# Mutating a minibinder against a DUF3107 domain-containing protein

Target, a DUF3107 domain-containing protein: MDIRIGMINSGRELTFSSDETADAIAKKVDNALSGDGASLSLTDSKGATYIVPTAALAYVEIGTEEARRVGFVA

Starting minibinder: GKYKDVEIKFKQIPPGVEVTIELDKDGDPVTVSVSVNDVPIFTKIFAKPDRTIIFNIRPADRGEPFKNGDILTVTVTIDGNTVTRRFIYERN

Structure prediction before any mutation:
Amino acid sequence: MDIRIGMINSGRELTFSSDETADAIAKKVDNALSGDGASLSLTDSKGATYIVPTAALAYVEIGTEEARRVGFVA
Amino acid sequence: GKYKDVEIKFKQIPPGVEVTIELDKDGDPVTVSVSVNDVPIFTKIFAKPDRTIIFNIRPADRGEPFKNGDILTVTVTIDGNTVTRRFIYERN
């Protein structure tokens, strides 16, 4: 899955690939946003952990296959 | 809070489609799931959106251009409540 994280008051997106399913990632985001927790924690396909304070979180986008995007560049 | 009125509007802006979601209040997380012809292409979770959410569904998001007759489905979930709208892509 291709993950994009937008942060409040920032023009930068954090992007990475995850081996987790879209449902698993969405549940982690839901839990972070609905709980008393201060942060969202996600792990990329290389095992690196990203910790985003929920107060700084604007959105999380969970995309499908990145390889398919090449087919329409022309 | 519960959302009672959720409006989902579509506007073709080639090469894609602009989606506008109107809410009756702000500040609660909003989950938006998008499918084309019943194939999921992305899910976007807004942590603290304003009452108006605007985003685009682009050919890049599905990996190919839209064609006449493509059915775009947008599902909005807020606090366990779900609203779904469909848009049939049509050009000239």

All structures and binding effects described here are computed, and none has been measured.

## The binder's fourth strand and nearby loops

Round 1 makes I45V in the starting design, which serves as the parent until a variant surpasses it. Binder Ile45, on the fourth strand, forms a backbone hydrogen bond with target Val60 and rests against the target's helical Ala26 and Val29. Predicted affinity is much lower, and the variant cannot be placed reliably on the target. Valine is one carbon shorter, so it may fall short of the helix.

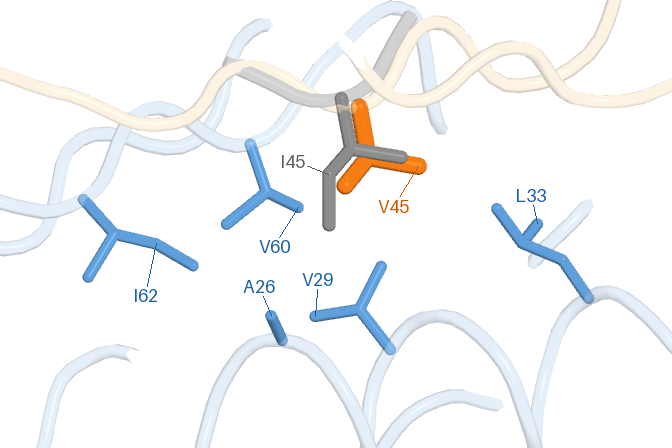
I45V near target Ala26, Val29 and Val60, with the old side chain gray, the new one orange and target residues blue. Throughout, dashed lines are the polar contacts of just the one model drawn; the discussion ignores those that don't recur across predictions.

Round 2 tests A47G. Binder Ala47, in the loop after that strand, touches target Leu33 and Leu57 and pairs its backbone with Ala58. The mutation is predicted to destabilize the complex severely, and no dependable binding geometry emerges. Glycine removes the methyl group and makes the backbone more flexible, either of which could be responsible.

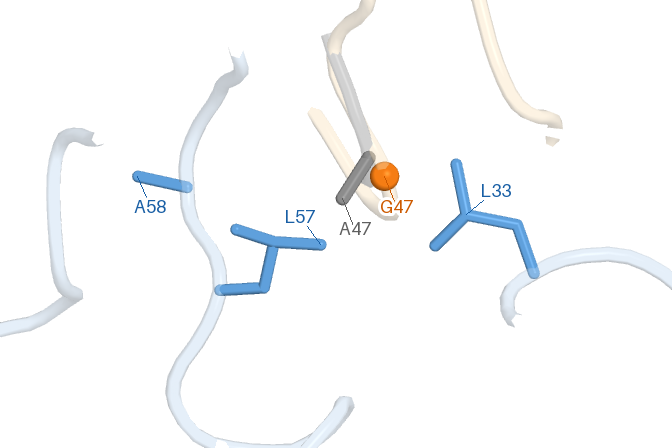
A47G beside target Leu33, Leu57 and Ala58.

Round 3 introduces G63R at a binder loop position that only grazes target Arg68 and Arg69. Predicted affinity is essentially unchanged, and the parent stays. The new arginine just brushes target Arg68, suggesting that this site is too peripheral for the added charge to matter.

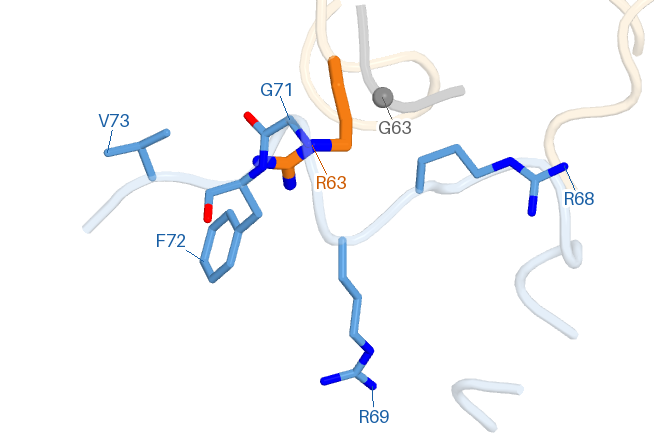
G63R with target Arg68, Arg69 and Phe72.

Round 4 combines I41F/P59V. Binder Ile41 hydrogen-bonds through its backbone to target Thr64, while binder Pro59, on the fifth strand, has no consistent target contact. The pair is predicted to impair binding, and its placement on the target is uncertain. The aromatic ring might crowd the strand pairing, or losing proline might alter the local backbone, but the two effects cannot be separated.

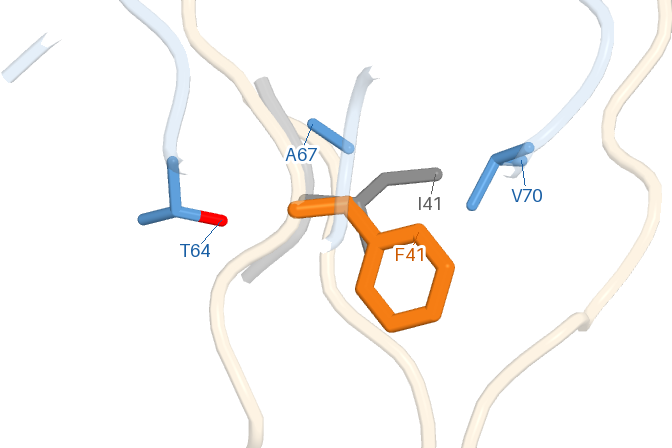
I41F near target Thr64, Ala67 and Val70.

In round 5, I45P/G63R replaces the binder isoleucine that meets target Ala26, Val29 and Val60, along with the glycine near target Arg68 and Arg69. Predicted affinity drops sharply, with no trustworthy model of the complex. Since G63R alone made little difference, I45P is the likely cause. Proline lacks the backbone NH used in strand pairing and cannot reach as far as isoleucine.

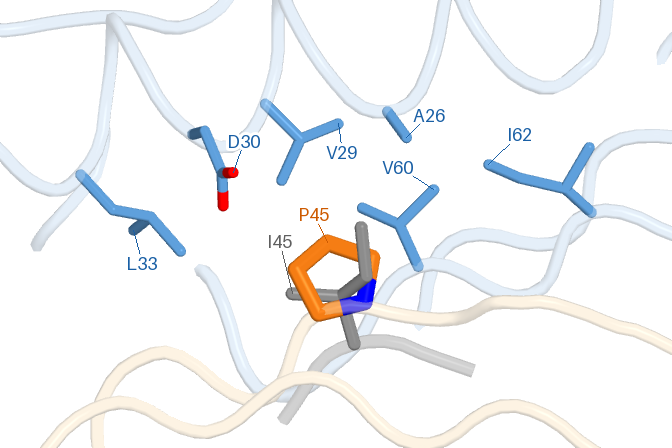
I45P laid onto the parent's pose, near target Ala26, Val29 and Val60.

Round 6 tries A47N, replacing the binder alanine that contacts target Leu33, Leu57 and Ala58. Predicted binding stays about level, so the mutation is not kept. Asn47 retains the Leu33 contact and the Ala58 backbone bond, and exchanges nonpolar contact with Leu57 for hydrogen bonds to the target backbone at Thr54 and Leu57. These changes may offset each other. Taken with the glycine result, this suggests that the position needs a side chain, though not necessarily a nonpolar one.

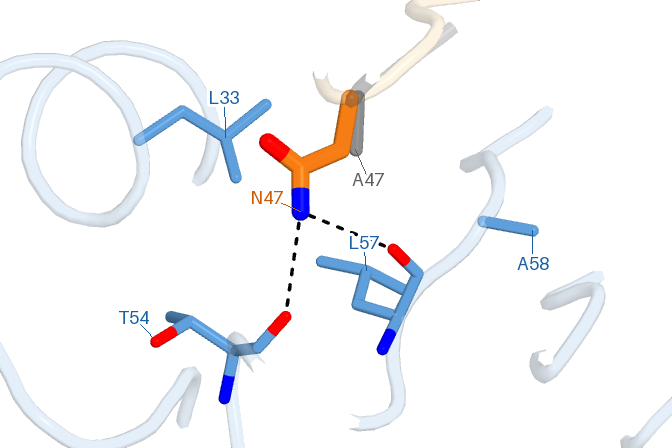
A47N among target Leu33, Thr54, Leu57 and Ala58.

## Binder position 48 and the strand leading to it

Round 7 brings K48R/R91P. Binder Lys48 makes only glancing contact with target Ala58, and binder Arg91, near the C terminus, has no stable contact. Predicted affinity is higher, and the double mutant becomes the parent. Arg48 hydrogen-bonds to the target backbone at Thr54, Ala55 and Leu57, while Pro91 stays out of the interface. Arginine's guanidinium group can donate to several carbonyls at once, which suits the exposed end of a short helix. That is a plausible source of the gain, although neither mutation is tested alone.

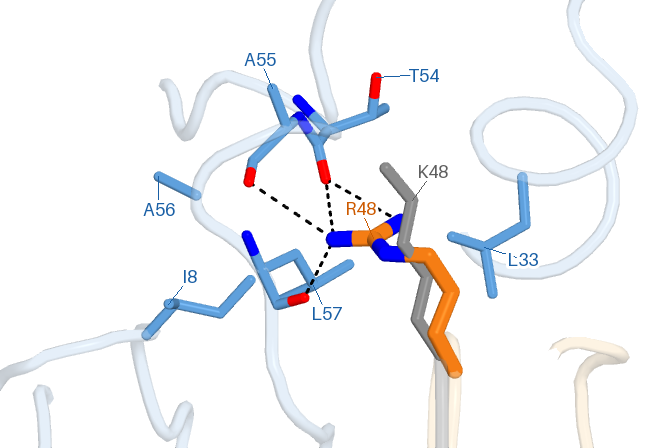
K48R beside target Thr54, Ala55 and Leu57.

Round 8 applies P40S/R48V to this parent. Binder Pro40 has a backbone hydrogen bond to target Thr64, and binder Arg48 bonds to target Thr54, Ala55 and Leu57. Together the mutations are predicted to destabilize the complex. Ser40 preserves the Thr64 bond, but Val48 merely skims target Ala58. The lost arginine bonds are the visible difference, though serine's greater flexibility could also contribute.

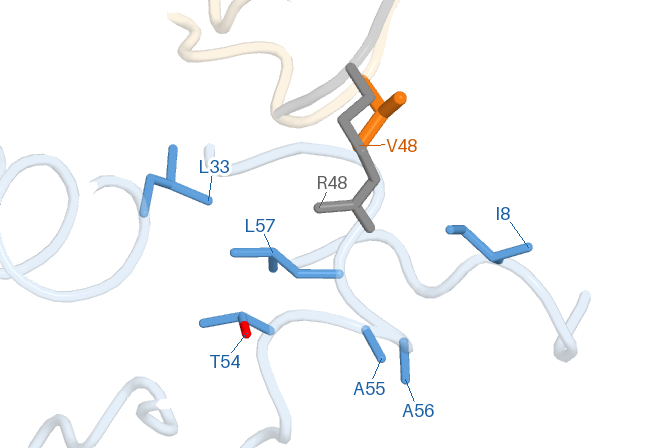
R48V near target Thr54, Ala55 and Leu57.

Round 9 repeats I45V, now in the parent carrying Arg48 and Pro91, where binder Ile45 still meets target Ala26, Val29 and Val60. Predicted affinity is lower, though the fall is less steep than in round 1. Val45 keeps the Val29 contact and the Val60 backbone bond but loses Ala26, and binder Thr43 gains contact with target Ile62. This supports the idea that valine is too short to cover both helix residues.

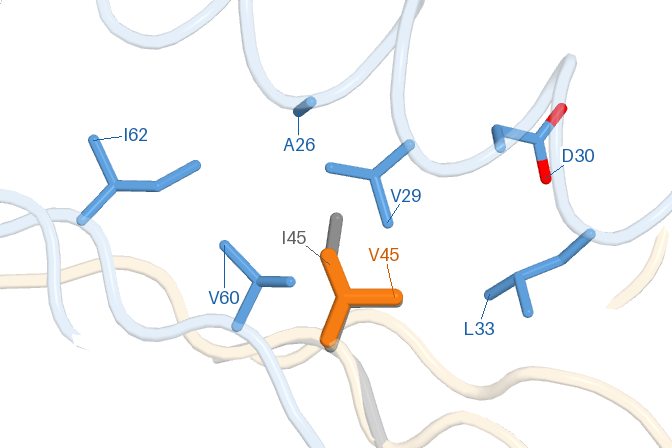
I45V in the newer parent, with target Ala26, Val29 and Val60.

Round 10 makes T43I. Binder Thr43 pairs with target Ile62 through a backbone hydrogen bond. The mutation is predicted to improve binding and is carried forward. Ile43 keeps that bond and adds side-chain contact with target Ile62. Like threonine, isoleucine is β-branched and comfortable in a strand, but its larger, nonpolar side chain probably makes a better partner for the target's isoleucine.

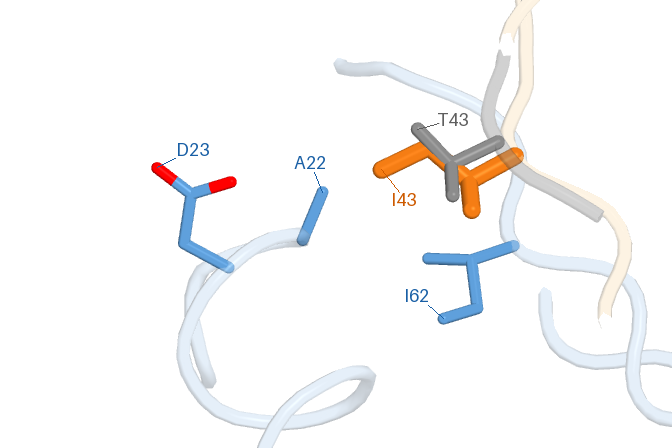
T43I with target Ala22, Asp23 and Ile62.

Round 11 tests R48D. In the current parent, binder Arg48 hydrogen-bonds to the target backbone at Thr54 and Ala55. This charge reversal is predicted to impair binding. Asp48 loses those bonds and only brushes target Ala58, and binder Ala47 loses its nonpolar contact with Ala58. A short carboxylate cannot donate hydrogen bonds to carbonyl oxygens, which likely explains the result.

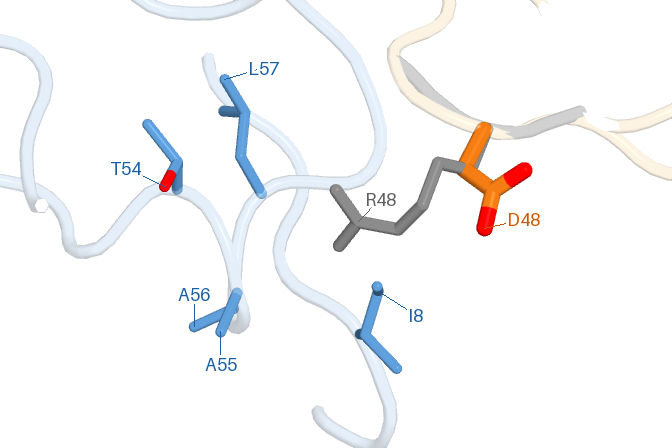
R48D near target Thr54, Ala55 and Leu57.

## Binder loop positions 29, 60 and 61

Round 12 introduces D61E. Binder Asp61 lies close to the target's own Glu61, putting two negative charges together. The mutation is predicted to stabilize the complex, and this variant becomes the parent. Binder Glu61 has no persistent target contact, so the charges are no longer close. Elsewhere, binder Val36 and Ile41 gain contact with target Phe72, and binder Val39 with target Val70. The longer side chain may let the carboxylate point away, easing repulsion and allowing the target's C-terminal segment to settle against the binder.

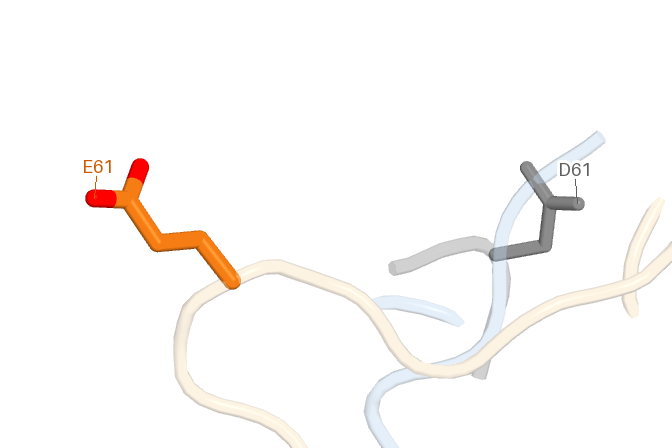
D61E with the old binder laid onto the new pose and no target residue close enough to be drawn.

Round 13 pairs P29M/E61D. Binder Pro29 touches target Leu33, while binder Glu61 has no regular partner. Predicted affinity falls, and the binder shifts on the target. Met29 reaches target Asp30 as well as Leu33, but Asp61 is again near target Glu61. Binder Val36 loses target Phe72, and binder Val39 loses target Glu66 and Val70. This largely reverses round 12, pointing to the aspartate, although methionine's own effect remains unknown.

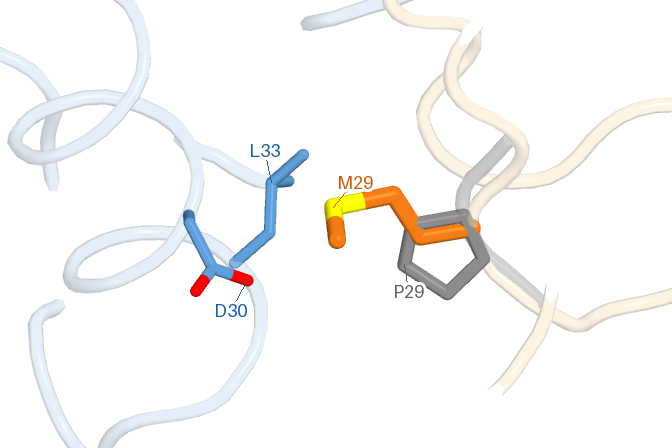
P29M beside target Asp30 and Leu33.

Round 14 tries A60S. Binder Ala60 lies against target Gly71 and shares a backbone hydrogen bond with it. There is no appreciable change in predicted affinity, and the parent is retained. Ser60 keeps both interactions and adds a hydrogen bond to the Gly71 backbone. The new bond may only repay the cost of taking the hydroxyl out of water.

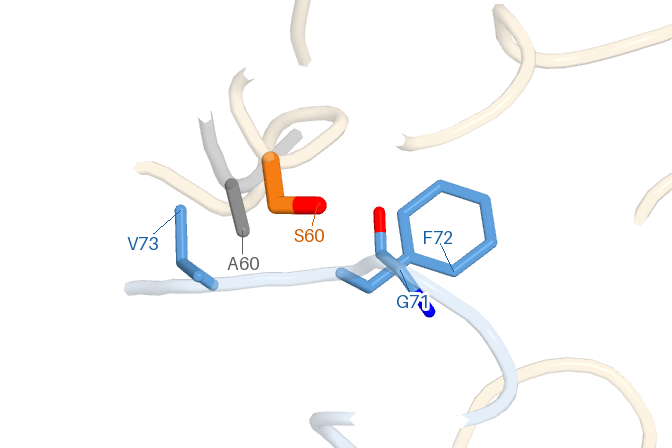
A60S with target Gly71, Phe72 and Val73.

## The end of the binder's fourth strand

Round 15 makes I45W, replacing the binder side chain that rests on target Ala26 and Val29 beside the backbone bond to Val60. The mutation is predicted to impair binding heavily, and no reliable pose is found. The indole ring is probably too bulky to fit against the helix while the strands stay paired. With valine and proline also disfavored, this site appears selective for size and shape.

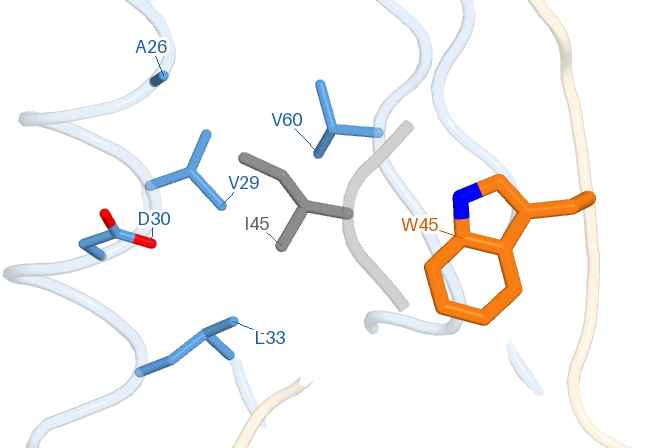
I45W laid onto the parent's pose, near target Ala26, Val29 and Val60.

Round 16 tests R48V alone, removing the binder arginine bonded to the target backbone at Thr54, Ala55 and Leu57. Predicted affinity is lower. Val48 hardly reaches target Ala58, and a new contact between binder Ile57 and target Ala74 evidently does not compensate. The missing hydrogen bonds are the likely cause, and this mutation could account for the decline in round 8 without P40S.

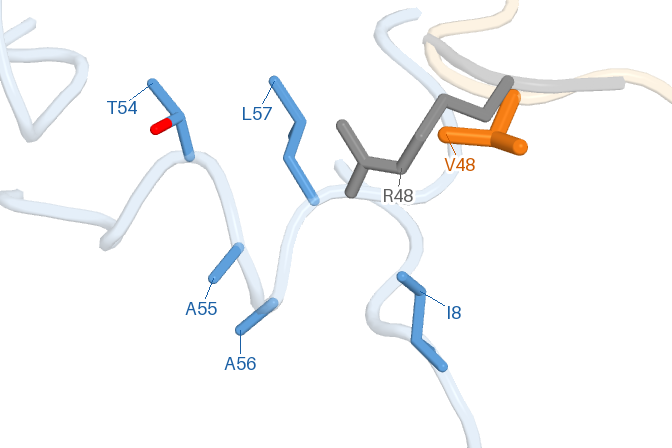
R48V as a single mutation, near target Thr54, Ala55 and Leu57.

## The interface as a whole

The best design is the parent established in round 12, carrying T43I/K48R/D61E/R91P. Its predicted affinity is much higher than that of the starting design, and its interface is modelled with confidence.

Final sequence: GKYKDVEIKFKQIPPGVEVTIELDKDGDPVTVSVSVNDVPIFIKIFARPDRTIIFNIRPAERGEPFKNGDILTVTVTIDGNTVTRRFIYEPN

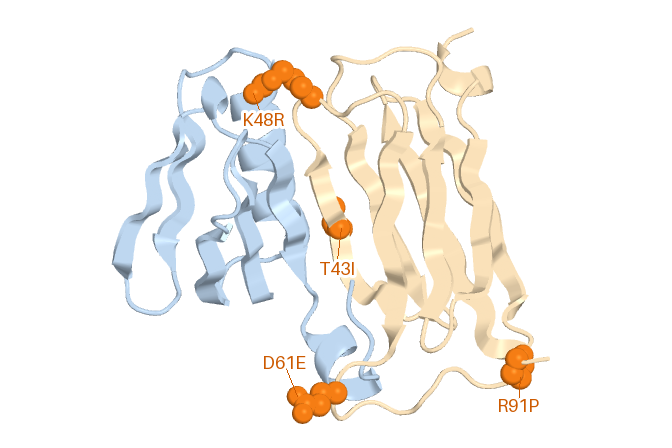
The whole final complex, with the target pale blue, the binder pale orange and side chains that differ from the start shown as orange spheres.

The predictions favor a binder strand that pairs along the target's, with backbone hydrogen bonds from binder positions 41, 43, 45 and 47 to target Thr64, Ile62, Val60 and Ala58. Isoleucine is preferred at binder position 43, against target Ile62, and at 45, against target Ala26 and Val29. Binder position 47 accepts alanine or asparagine beside target Leu33. Position 48 favors arginine, a long hydrogen-bond donor able to reach the target backbone at Thr54, Ala55 and Leu57.

In the final model, binder Lys44 keeps its salt bridge with target Glu61, while binder Val36, Ile41, Pro59 and Phe66 provide a nonpolar surface for target Phe72. These contacts are not tested individually. Binder position 61 does better with glutamate, apparently because its charge stays clear of target Glu61.

The computed results argue against valine, proline or tryptophan at binder position 45, glycine at 47, valine or aspartate at 48, and aspartate at 61. Serine at 60 and arginine at 63 offer no predicted advantage.